# Swapping side chains on a nanobody against FliT

The target is the flagellar protein FliT from Saccharospirillaceae, possibly just one domain of it. Its site lies mainly along a helix near the N-terminus, with a small contribution from a helical stretch farther down the chain.

Target sequence: MKASDRLQIEYDLMTELTACEEQALDAIGRADWVALAGLATELDRIAGNINQAMAKGFHSPDVASKLQRLLELYQKALLQAQGANEALKQQEKDLLQQRSDIATQAPPKDSSSET

Starting nanobody: QVQLQESGGGLEQAGDSLRLSCAASGLTFSDYSMGWFRQAPGKEREFVAYIDDDGDDIYYTNSVKGRFTISRDNAKNTVYLQMNSLKPEDTAVYYCARSDEEDVSVSTSYYDYWGQGTQVTVSS

All structures and outcomes here come from computation, and none from measurement. Numbering is sequential along each chain and follows no antibody scheme.

In the starting model, the nanobody's CDR2 loop covers target Ala3, Ser4, Leu7 and Gln8, while CDR3 hydrogen-bonds to target Arg6, Glu10 and Asp62. Each mutant makes one swap in the running best, initially the starting nanobody, and is compared with it.

## p.Tyr50Gly

Binder Tyr50, in CDR2, rests against target Ala3 and Leu7. With glycine there, predicted binding is weaker, and the swap is dropped. The mutant cannot be placed reliably, but removing the ring probably leaves these nonpolar residues uncovered.

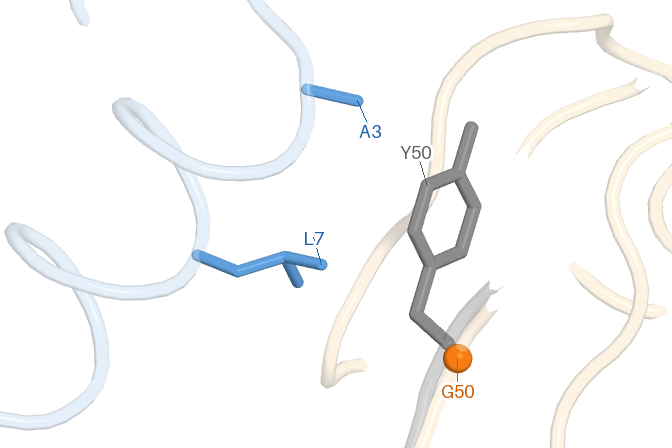
The p.Tyr50Gly mutant laid onto the earlier pose, with the old side chain gray, the new residue orange and target Ala3 and Leu7 blue. The close-ups each come from a single predicted structure, whose polar contacts are dashed; the description keeps to bonds found in a majority of the models.

## p.Tyr59Arg

Arginine replaces binder Tyr59, a CDR2 residue lying across target Ser4, Leu7 and Gln8. Predicted binding is weaker, so tyrosine stays. The new pose is uncertain, though a flexible, charged chain is plausibly a poor substitute for a flat ring against a helix.

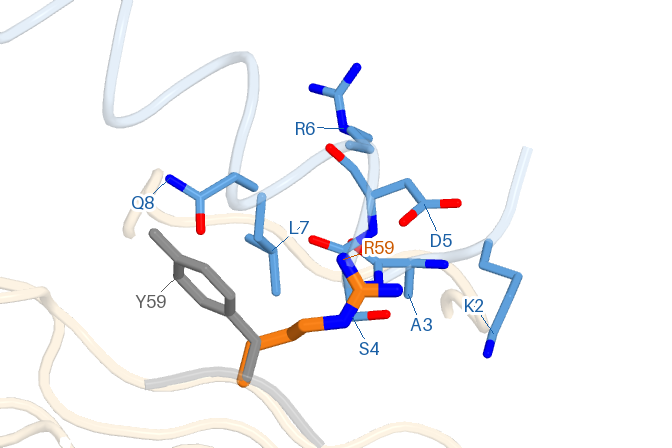
The p.Tyr59Arg mutant laid onto the earlier pose, near target Ser4, Leu7 and Gln8.

## p.Tyr59Val

The same binder tyrosine, over target Ser4, Leu7 and Gln8, now becomes valine. This gives weaker predicted binding and is discarded. No dependable pose emerges. Valine is nonpolar but may be too short to span a helical turn as the ring does.

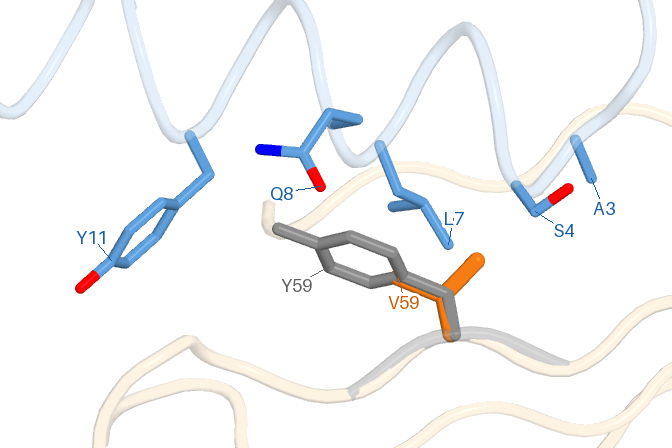
The p.Tyr59Val mutant laid onto the earlier pose, near target Ser4, Leu7, Gln8 and Tyr11.

## p.Tyr110Met

Binder Tyr110, in CDR3, only grazes target Arg6 and Pro61. Methionine makes predicted binding weaker, leaving the starting nanobody as the running best. The mutant's position is unresolved, and the tyrosine's faint contacts do little to explain the loss.

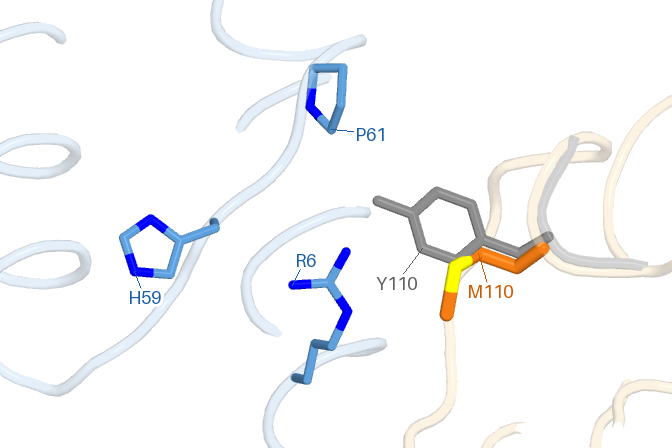
The p.Tyr110Met mutant laid onto the earlier pose, near target Arg6, His59 and Pro61.

## p.Tyr111Trp

Tryptophan replaces binder Tyr111, a CDR3 residue with no lasting target contact. Predicted binding is stronger, and this mutant becomes the running best. Trp111 has no consistent contact either, so the contacts leave the gain unexplained. The larger ring might help support the loop's shape.

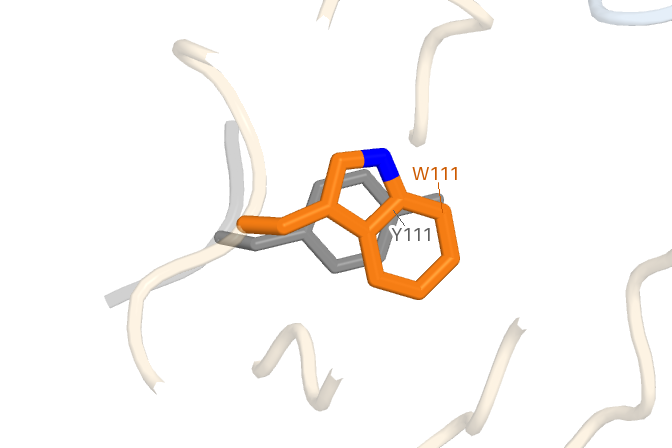
The p.Tyr111Trp swap, with no target residue close enough to draw.

## p.Tyr50Val

With Trp111 in place, valine replaces binder Tyr50, the ring against target Ala3 and Leu7. Predicted binding is much weaker, and Tyr50 is retained. There is no trustworthy pose to inspect, but the glycine and valine results both suggest that this position needs a large side chain.

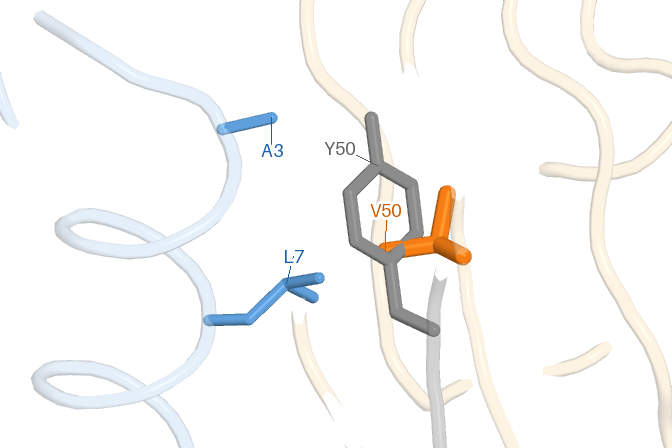
The p.Tyr50Val swap beside target Ala3 and Leu7.

## p.Tyr59Ile

Binder Tyr59, covering target Ser4, Leu7 and Gln8, is swapped for isoleucine. The result is much weaker predicted binding, and the running best stands. The pose is again uncertain. As with valine, hydrophobicity alone seems unable to replace a broad aromatic face.

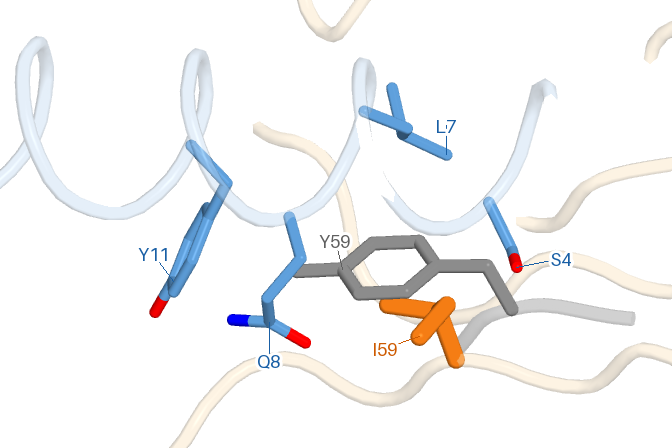
The p.Tyr59Ile swap beside target Ser4, Leu7, Gln8 and Tyr11.

## p.Ser107Phe

Binder Ser107, in CDR3, touches target Asp62 and hydrogen-bonds to it. With phenylalanine, predicted binding is stronger, so Phe107 joins Trp111 in the running best.

The ring gives up the hydrogen bond but lies against target Glu10, Met14 and Asp62, while binder Tyr110 gains a hydrogen bond to Asp62. The likely benefit is that more surface is buried, including a nonpolar methionine, while the aspartate still has a polar partner.

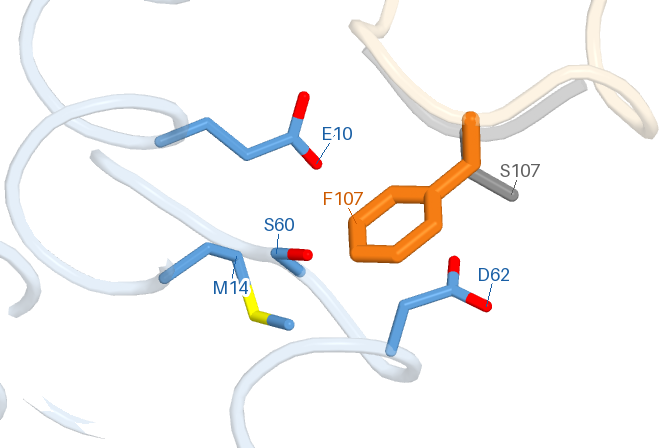
The p.Ser107Phe swap beside target Glu10, Met14, Ser60 and Asp62.

## p.Tyr110Asp

Aspartate replaces binder Tyr110, which now hydrogen-bonds to target Asp62. Predicted binding comes out weaker, and the swap is not kept. Asp110 makes no persistent target contact. Elsewhere, binder Val106 gains contact with target Leu7, and binder Thr61 loses contact with target Tyr11. Aspartate, like methionine earlier, lacks tyrosine's ring and hydroxyl, which may explain the loss, and its charge could also repel Asp62.

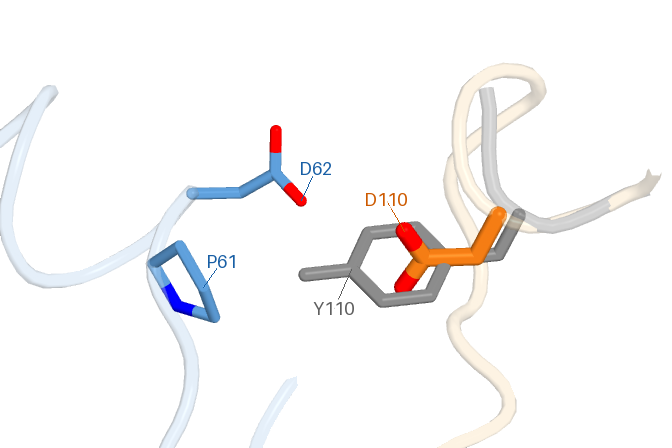
The p.Tyr110Asp swap beside target Pro61 and Asp62.

## p.Tyr59Glu

Glutamate takes the place of binder Tyr59 over target Ser4, Leu7 and Gln8. Predicted binding is far weaker, so the tyrosine remains. Glu59 still touches Ser4 and Leu7 but loses Gln8. A charge beside leucine is probably costly, and the missing ring is common to all the replacements tried here.

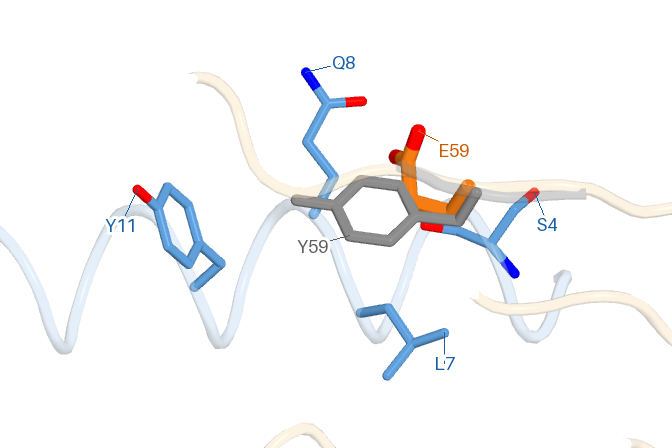
The p.Tyr59Glu swap beside target Ser4, Leu7, Gln8 and Tyr11.

## p.Val106Ile

Binder Val106, in CDR3, sits against target Glu10 and Tyr11, and its backbone hydrogen-bonds to Glu10. Isoleucine gives stronger predicted binding and is carried forward with Phe107 and Trp111. It preserves those interactions and also reaches target Met14. Its extra carbon probably fills a little space beside the methionine without disturbing the backbone.

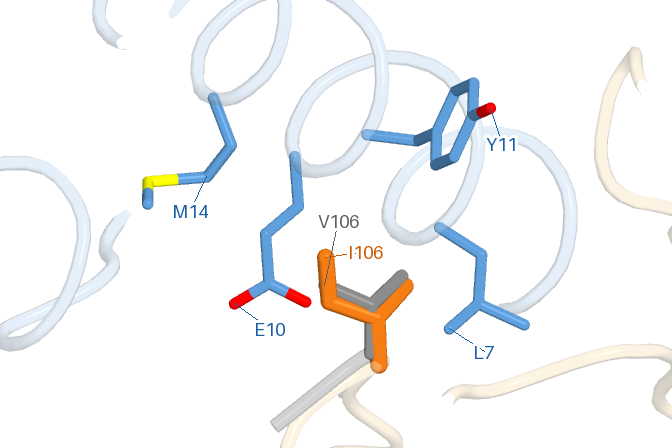
The p.Val106Ile swap beside target Leu7, Glu10, Tyr11 and Met14.

## p.Ser109Gly

Glycine replaces binder Ser109, a CDR3 residue without regular target contact. Predicted binding is about the same, and serine stays. Gly109 does not engage the target either, suggesting that the hydroxyl contributes little.

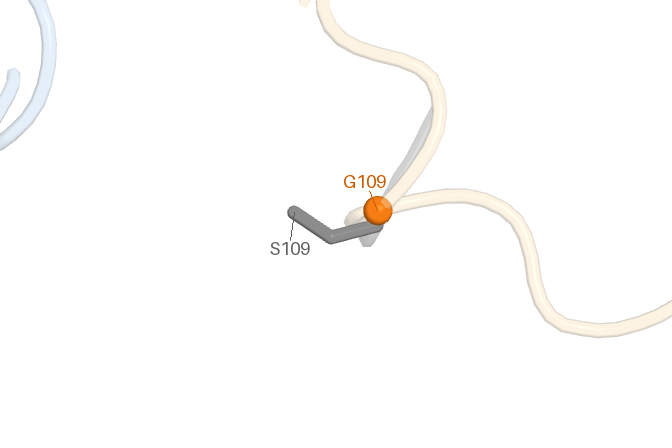
The p.Ser109Gly swap, with no target residue close enough to draw.

## p.Ser99Leu

Binder Ser99, at the start of CDR3, has no sustained contact with FliT. Swapping it for leucine leaves predicted binding essentially unchanged, and the running best holds. Leucine finds no target partner, so its added bulk presumably buries no more of the site.

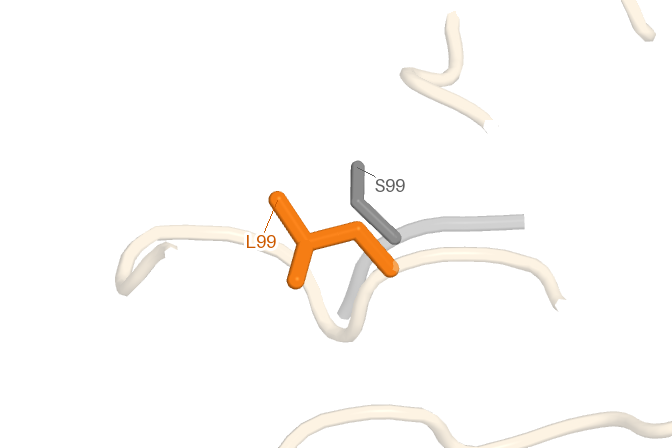
The p.Ser99Leu swap, with no target residue near enough to show.

## p.Asp57Thr

Binder Asp57, in CDR2, hydrogen-bonds to the backbone of target Ala3 and Ser4 and to the side chain of Ser4, against which it also rests. With threonine, predicted binding is weaker, so aspartate is kept.

Thr57 still touches Ser4, but the hydrogen bonds are gone. The first turn of a helix exposes backbone NH groups and carries a partial positive charge, so a carboxylate probably caps it better than a neutral hydroxyl can.

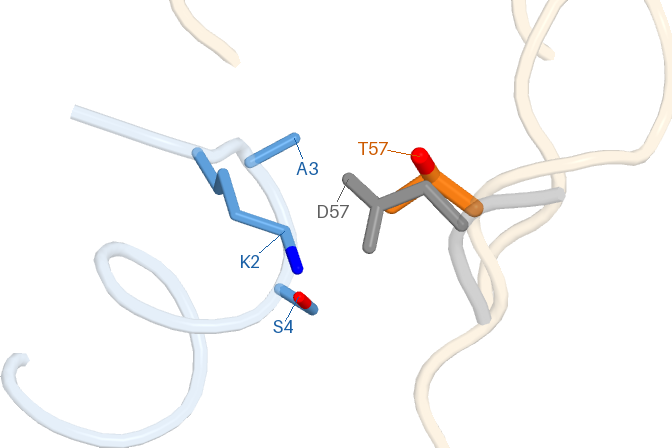
The p.Asp57Thr swap beside target Lys2, Ala3 and Ser4.

## p.Ser33Ala

Alanine replaces binder Ser33, a CDR1 residue with no stable target contact. Predicted binding hardly moves, and the swap is set aside. Ala33 likewise stays out of the interface, which probably explains the indifference.

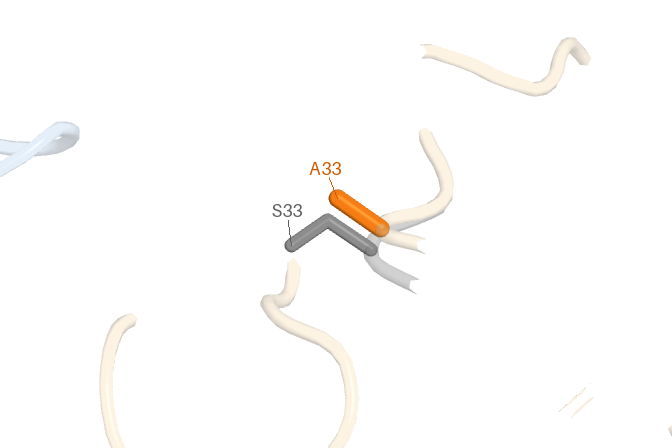
The p.Ser33Ala swap, with no target residue close enough to draw.

## p.Ser30Lys

Binder Ser30, also in CDR1 and without lasting target contact, becomes lysine. There is little change in predicted binding, and serine remains. Lys30 forms no steady contact, so its charge is probably too far from the target to matter.

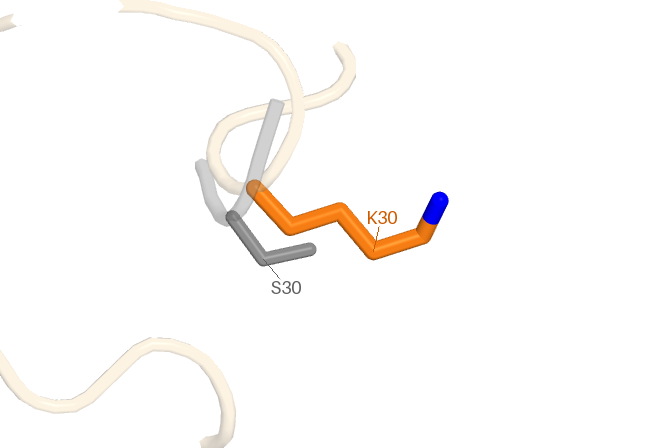
The p.Ser30Lys swap, with no target residue near enough to show.

## The design with p.Val106Ile, p.Ser107Phe and p.Tyr111Trp

The best design overall carries these three CDR3 swaps. Its predicted binding is much stronger than the starting nanobody's, although confidence in the modelled interface is only moderate.

Final nanobody: QVQLQESGGGLEQAGDSLRLSCAASGLTFSDYSMGWFRQAPGKEREFVAYIDDDGDDIYYTNSVKGRFTISRDNAKNTVYLQMNSLKPEDTAVYYCARSDEEDVSIFTSYWDYWGQGTQVTVSS

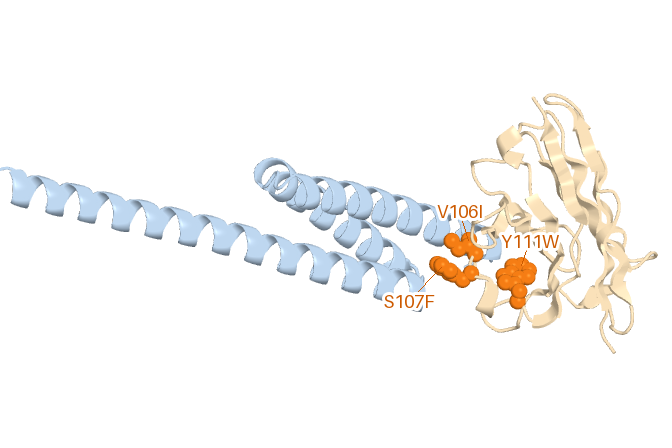
The whole final complex, with the target pale blue, the binder pale orange and the side chains of binder Ile106, Phe107 and Trp111 as orange spheres.

## What FliT wants from a binder

At the start of the target helix, the predictions favor binder Asp57 as a hydrogen-bonding cap, with the aromatic rings of binder Tyr50 and Tyr59 covering target Leu7 and its neighbors. Binder Phe47 and Val104 also touch Leu7, while binder Thr61 meets target Tyr11 and binder Asp103 and Val104 meet target Arg6, though no swap tests these positions.

Farther along, they favor bulky nonpolar side chains, binder Ile106 and Phe107, that reach target Met14. The nearby acids keep polar partners: binder Ser105 and the Ile106 backbone for target Glu10, and binder Tyr110 for target Asp62. Tryptophan is preferred at binder position 111 for reasons the contacts do not reveal.

The predictions argue against shrinking binder Tyr50, trading Tyr59 or Tyr110 for aliphatic or charged residues, and removing the Asp57 carboxylate. The swaps tried at binder positions 30, 33, 99 and 109, all outside the contact surface, make little predicted difference.